Client: A phenylalanine on a target loop, close to a methionine-bearing helix, marks the site on this bacterial BFN domain-containing protein. What should a minibinder offer it?

The target is: MKREVVEVMGSKKDNESKKEPEVKSNKIKMVVATVIVDSITQSPAVILKEENGNRFLPIWIGINEANAIMMELENIKFERPLTHDLIKNIFSTLGIKLKKIEVSDLKHSTYYATMYVELNGKEYQIDSRPSDAIAIALRLGSEIYVDELVFDKTRSSDFLKGIPTAIAEQKGEALLEIISEEDFGKMKM

The starting binder is: ESRRERLRRYLYFMFRQYFREFNGKGSRFNPDAIFENIDDETFDRLLRRFRRFLRRRGQRLKLD

The predicted pose of the binder on its target:
């Protein structure tokens, strides 16, 4: 909470022409560790882990995007393509190469992602939500990077206390005798 | 790790999300207490129900 709200309120009179200088920073290669449901907010979060280190980055995401990520993490395949499968198919069919994605922090305390794509020898940068970029990168086998400055701005201390509990909740539980076929029909697919 | 175990985790995740959104906070249903130790017979029944749901929507799990 500290860095986003305080910075916005403290700099109001300089907004018109002020540009933050572009800060050069390391891009940290990350892997998707898991998706959890935050027991306090009841919202899913994708957990990125530093490939060659010990830092974690939680990113709160939507249910549909969490499903798309979980499908790849658990190797669940359907015969008909869902949205992120369709995007992968478009890239593959048209010869679009997803070179990498990068997750960054914006001044309004929102994470965003850039998809670095190549088509016919030309390079493009496509704005995306981190959740969508991650789901697509997993399908295409592309690398995931995070701007190192994101770690300096994270509000993760209380969340990190919850990570072990949330991971334990993923230990393979499903209920059945209570759930009817009509209840399954309310799941968003 | 087996395909069955991955499918069990996926179905648990989907089911837990559904219950949270549909039943709201304060529901007497506790999915963690129910799902802690599901035997194979109960999981097979859930999987059959999930497959029926998919077929109604023109979907199928891929065999691999």
């Amino acid at each position: 909470m500290k860095r986003e709200v305080v910075e916005v309120m403290g700099s109001k009179k300089d907004n018109e022409s002020k540009k933050e200088p572009e800060v050069k920073s390391n891009k940290i290669k990350m892997v998707v560790a898991t998706v959890i449901v935050d027991s306090i907010t009841q919202s899913p979060a994708v957990i990125l882990k530093e490939e060659n280190g010990n830092r974690f980055l939680p990113i709160w995401i939507g249910i549909n995007e969490a499903n798309a990520i979980m499908m790849e993490l658990e190797n669940i395949k359907f015969e008909r393509p869902l949205t992120h499968d369709l995007i992968k198919n478009i890239f593959s069919t048209l010869g679009i190469k997803l070179k990498k994605i990068e997750v960054s922090d914006l001044k309004h305390s929102t994470y965003y992602a850039t998809m670095y794509v190549e088509l016919n020898g030309k390079e493009y940068q496509i704005d995306s939500r981190p959740s969508d970029a991650i789901a697509i990168a997993l399908r295409l086998g592309s690398e995931i990077y995070v701007d190192e400055l994101v770690f300096d701005k994270t509000r993760s201390s209380d969340f990190l206390k919850g990570i072990p509990t949330a991971i334990a909740e993923q230990k393979g539980e499903a209920l059945l005798e209570i759930i009817s076929e009509e209840d399954f029909g309310k799941m968003k697919m | 790790e087996s395909r069955r175990e991955r499918l069990r985790r996926y179905l648990y995740f989907m089911f837990r999300q559904y219950f949270r959104e549909f039943n709201g906070k304060g529901s007497r249903f506790n999915p963690d207490a129910i799902f802690e130790n599901i035997d194979d017979e109960t999981f097979d029944r859930l999987l059959r129900r999930f497959r029926r749901f998919l077929r109604r929507r023109g979907q199928r799990l891929k065999l691999d």

Consultant: That residue is Phe78, and the binder's third helix and tail gather around it, while its first helix lies against target Met70, Met71 and Glu74. All structures and outcomes here are computed, with no measurements behind them.

Client: Do L7V and F15I make the binder bind better?

Consultant: No, it is predicted to bind worse. Binder Leu7 and Phe15 start against target Ile76 and Ile179 respectively, and the mutant has no reliable placement. Both replacements are smaller and beta-branched, which may weaken the packing or the first helix.

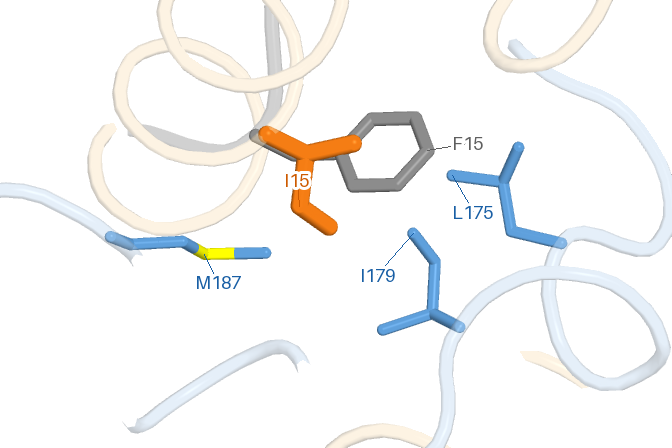
F15I near target Leu175, Ile179 and Met187, with the old side chain gray, the new one orange and target residues blue. Each close-up shows one of several predicted models, with close polar atoms joined by dashes; the description keeps to bonds found in a majority of the models.

Client: Tell me whether M14N with Q17L raises binding.

Consultant: It does in the prediction, making this the current lead. On the first helix, position 14 leaves target Met187 and Met189 and just grazes Asn67. Position 17 trades target Val37 for Pro44 and Ile63 as the binder shifts. Leucine plausibly suits that nonpolar patch, though neither substitution is tested alone.

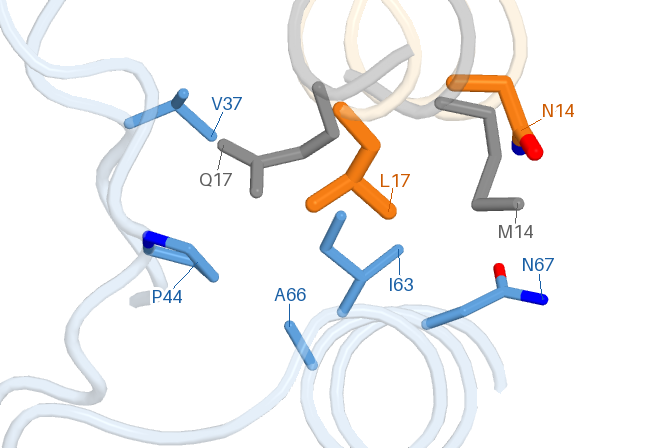
Q17L and M14N with target Val37, Pro44, Ile63 and Asn67.

Client: What would you expect from R6Y, L7I and F15Y?

Consultant: Expect much weaker binding, with no dependable pose. In the current lead, Arg6 hydrogen-bonds to the backbone of target Glu74, Leu7 meets target Ile76, and Phe15 brushes target Met187. Disturbing the first helix's hold may be the cost.

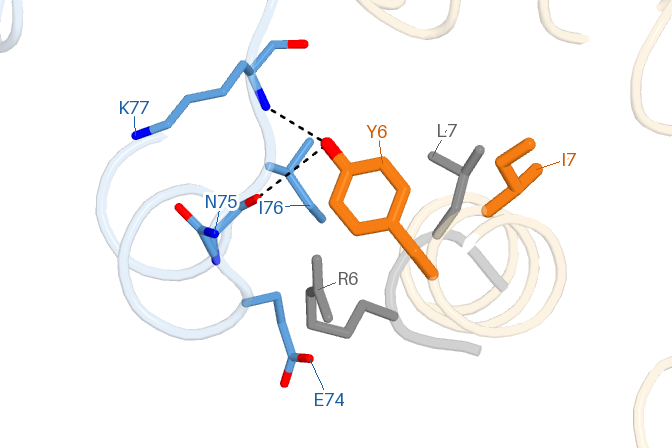
R6Y and L7I beside target Glu74, Asn75 and Ile76.

Client: What do R3Q, Y10F and R16Q do to affinity?

Consultant: They raise predicted affinity, and this mutant becomes the current lead. Lacking a hydroxyl, binder Phe10 loses the hydrogen bond to target Asn67 but stays against nonpolar Met70, Met71 and Ile76. Binder Gln16 still touches target Val37, without arginine's bond to its backbone, and position 3 has no lasting contact either way. The pose moves, but these contacts don't explain the gain.

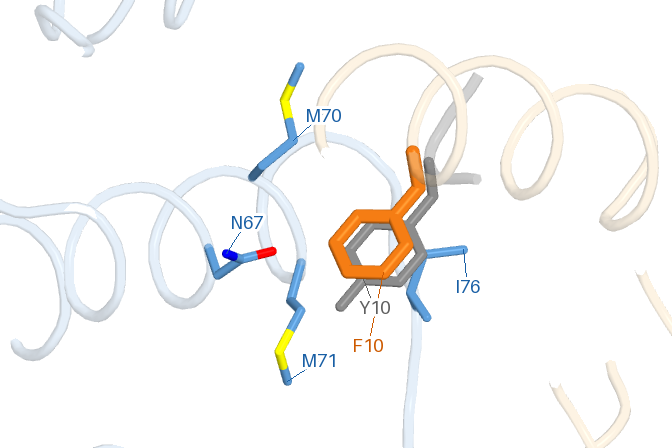
Y10F among target Asn67, Met70, Met71 and Ile76.

Client: Would ordering F19I, A33K and L61A give me a better binder?

Consultant: No, a far worse one, by prediction. In the binder's tail, Ala61 loses leucine's contact with target Phe78. Binder Ile19 sits more firmly on target Gln42, position 33 stays uninvolved, and packing is lost elsewhere as the binder moves. Uncovering the target's aromatic ring may contribute.

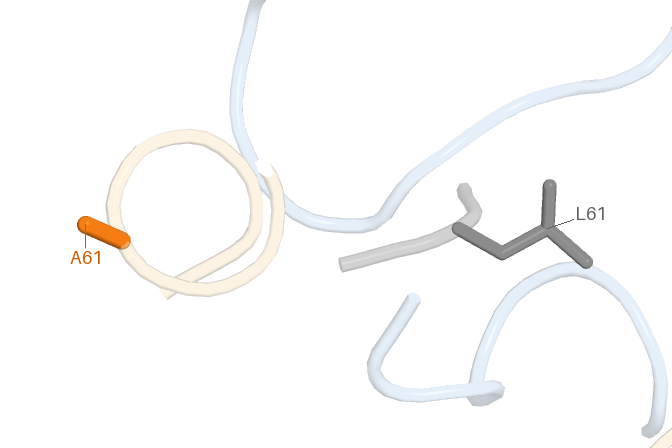
L61A, with no target residue near enough to draw.

Client: Do R9L, K25R and L54F hurt or help?

Consultant: They hurt predicted binding badly, leaving no trustworthy pose. Leucine cannot reproduce binder Arg9's salt bridge to target Glu74, and enlarging Leu54 in the third helix might crowd target Phe78. The binder's loop residue Lys25 has no regular contact to lose.

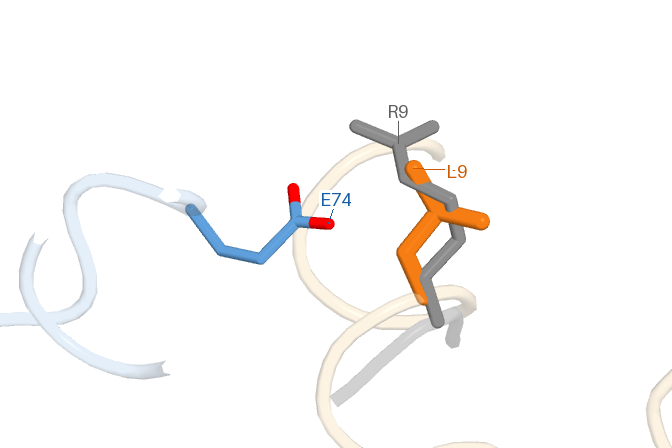
R9L beside target Glu74.

Client: Do R9K, F29L and F50T improve binding?

Consultant: No, modelled binding goes down. Binder Lys9 keeps the salt bridge to target Glu74 in a shifted pose. However, loop position 29 loosens on target Ile179, and third-helix position 50 leaves target Phe78, so the missing aromatic bulk may matter.

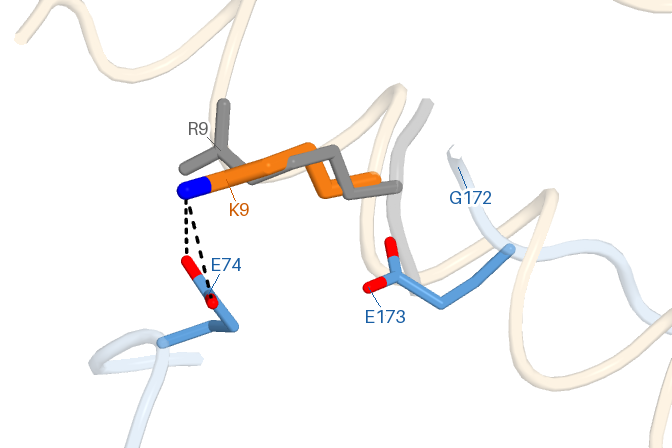
R9K with target Glu74, Gly172 and Glu173.

Client: Say whether L17P, Y18F and G58L raise binding.

Consultant: They don't; predicted binding falls sharply, and the mutant cannot be placed with confidence. The current lead's Leu17 covers target Val37, Pro44 and Ile63, its Tyr18 also meets Ile63, and its Gly58 skims target Arg80. Proline could distort the helix facing that patch, though the other substitutions may share the blame.

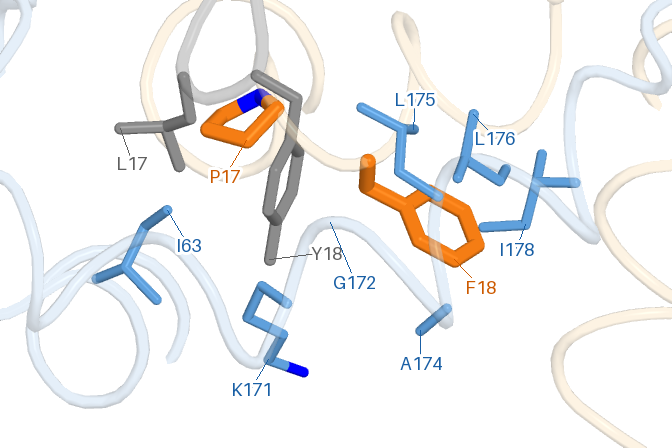
L17P and Y18F with target Ile63, Leu175 and Ile178.

Client: What should I expect from N14L and I38L?

Consultant: Expect roughly unchanged binding, so the current lead stays. Binder position 14 swaps a hydrogen bond with target Asn67 for packing against Met187 and Met189, while loop residue Leu38 grazes target Leu176. Gains and losses may cancel.

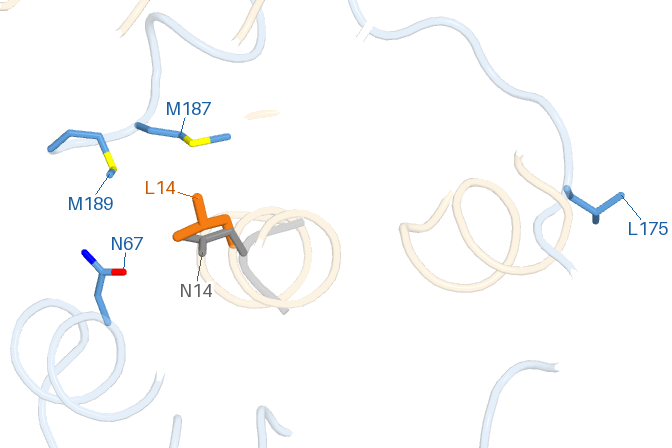
N14L with target Asn67, Met187 and Met189.

Client: How do F15A and I34L affect affinity?

Consultant: They raise computed affinity, and both are carried forward. Binder Phe15 rests on target Ile179 and Phe184, whereas alanine hardly reaches Ile179. Position 34, in the second helix, has no persistent contact before or after. The contacts offer no explanation, though alanine's preference for helices might.

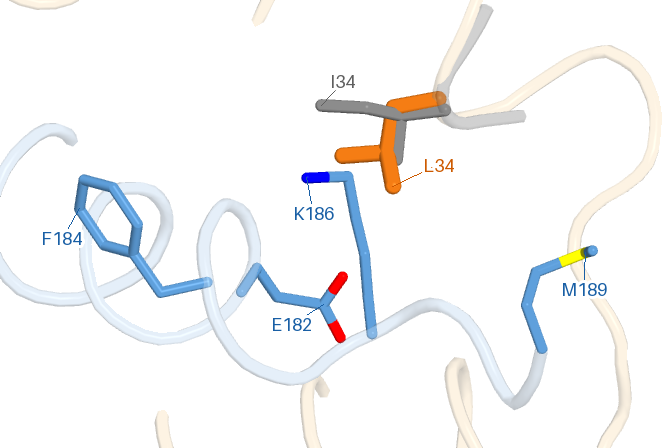
I34L with target Glu182, Phe184, Lys186 and Met189.

Client: Would R60M with K62D be a better binder to order?

Consultant: No, it is predicted to be far worse. Both tail positions keep their backbone hydrogen bonds, to target Glu79 and Lys77 respectively, but the pose moves and binder Gln59 loses its bonds to the target's loop. Removing positive charges and adding an acid near Glu79 is probably unfavorable.

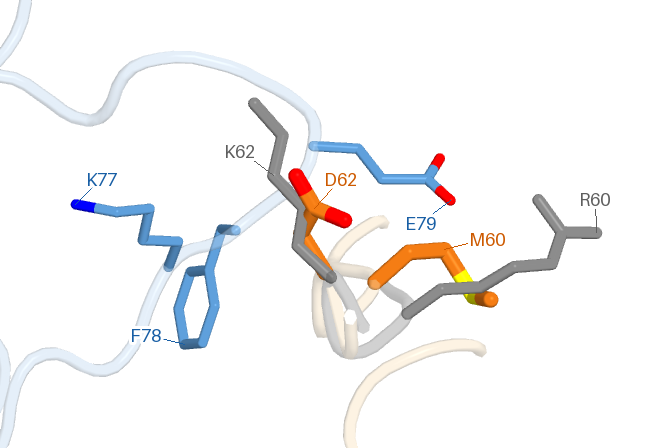
K62D and R60M along target Lys77, Phe78 and Glu79.

Client: Do Y18F, E21D and L34A help or hurt?

Consultant: They hurt, in the model. Just past the first helix, position 18 moves from target Ile63 to Met187 as the binder resettles. Position 21 stays unengaged, and binder Ala34 only brushes target Gly172 and Leu175. Leaving Ile63 may be the penalty.

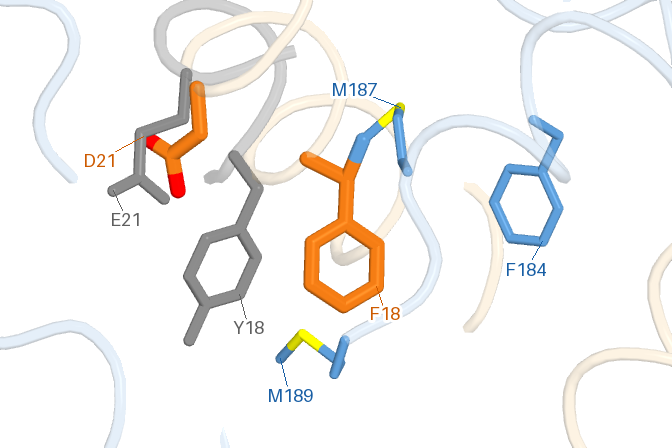
Y18F and E21D with target Phe184, Met187 and Met189.

Client: Do L46A and R49K make it bind better?

Consultant: No, predicted binding is weaker. On the third helix, position 46 slides from target Ile178 to Ile179, and position 49 goes from grazing target Ile178 and Glu181 to resting on Ser180. Binder Phe10 also loses packing against target Asn67, so the shift may unsettle the main interface.

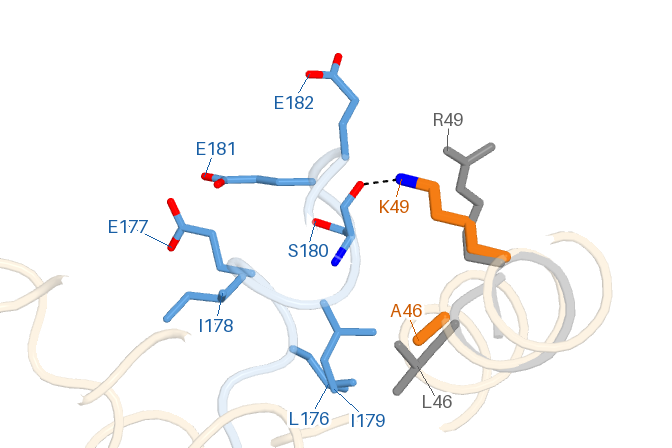
R49K and L46A beside target Ile178, Ile179, Ser180 and Glu181.

Client: Does L34Y with D39Y raise binding?

Consultant: It doesn't; it greatly lowers computed binding. Unlike leucine, binder Tyr34 lies against target Leu176 and hydrogen-bonds to its backbone, while loop position 39 stays free. The binder moves, and its Gln59 loses a bond to target Glu79. The new contact may draw it into a poorer fit.

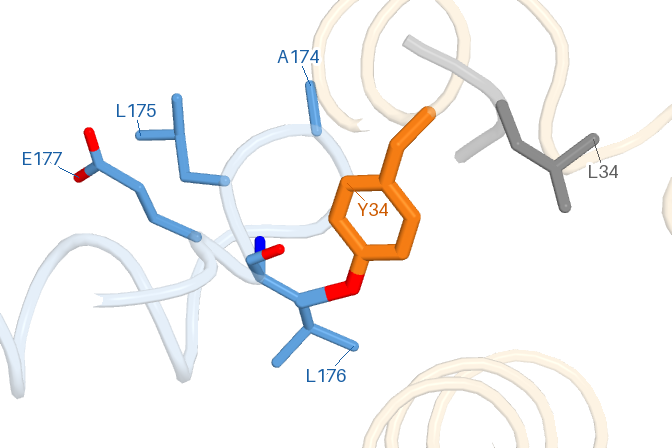
L34Y near target Ala174, Leu175, Leu176 and Glu177.

Client: What would you expect with F10Y, F19P and T42D?

Consultant: Expect stronger binding, making this the current lead. Binder Tyr10 regains the hydrogen bond to target Asn67 and keeps its packing. Loop residue Pro19 settles onto target Gln42, which phenylalanine only skims, and binder position 42 stays off the interface. In the adjusted pose, binder Gln59 trades its hydrogen bonds for contact with target Leu82. The hydroxyl may help, but an earlier mutant improves while losing it, so the credit is unresolved.

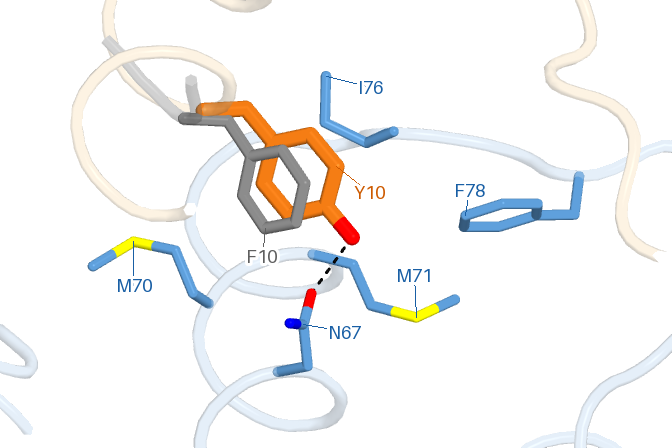
F10Y among target Asn67, Met70, Met71, Ile76 and Phe78.

Client: Which design is best overall?

Consultant: That one, with a confidently modelled interface and far better predicted binding than the start. It carries R3Q, M14N, F15A, R16Q, Q17L, F19P, I34L and T42D.

Its sequence is: ESQRERLRRYLYFNAQLYPREFNGKGSRFNPDALFENIDDEDFDRLLRRFRRFLRRRGQRLKLD

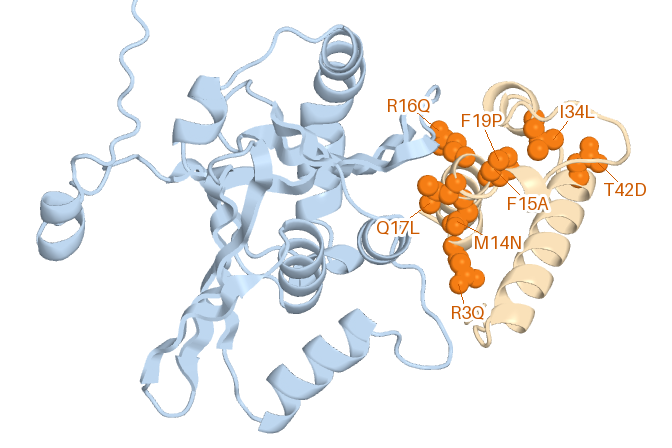
The final complex, with the target pale blue, the binder pale orange and side chains that differ from the start as orange spheres.

Client: So what does this target want?

Consultant: The predictions favor a first helix with aromatics at 10 and 13 against target Met70, leucine at 7 on target Ile76, and leucine at 17 over target Val37, Pro44 and Ile63. Around these, binder Arg6 and Arg9 engage target Glu74, and binder Tyr18 meets target Ile63. Position 14 accepts asparagine or leucine, and 15 can be small. Target Phe78 appears to want leucines at binder positions 54 and 61, with a positively charged tail pairing along the backbone of target Lys77 and Glu79.

Since the substitutions come in groups, the cautions are inferences: avoid beta-branching at 7, proline at 17, losing the charge at 9, trimming side chains around target Phe78, or placing an acid beside target Glu79.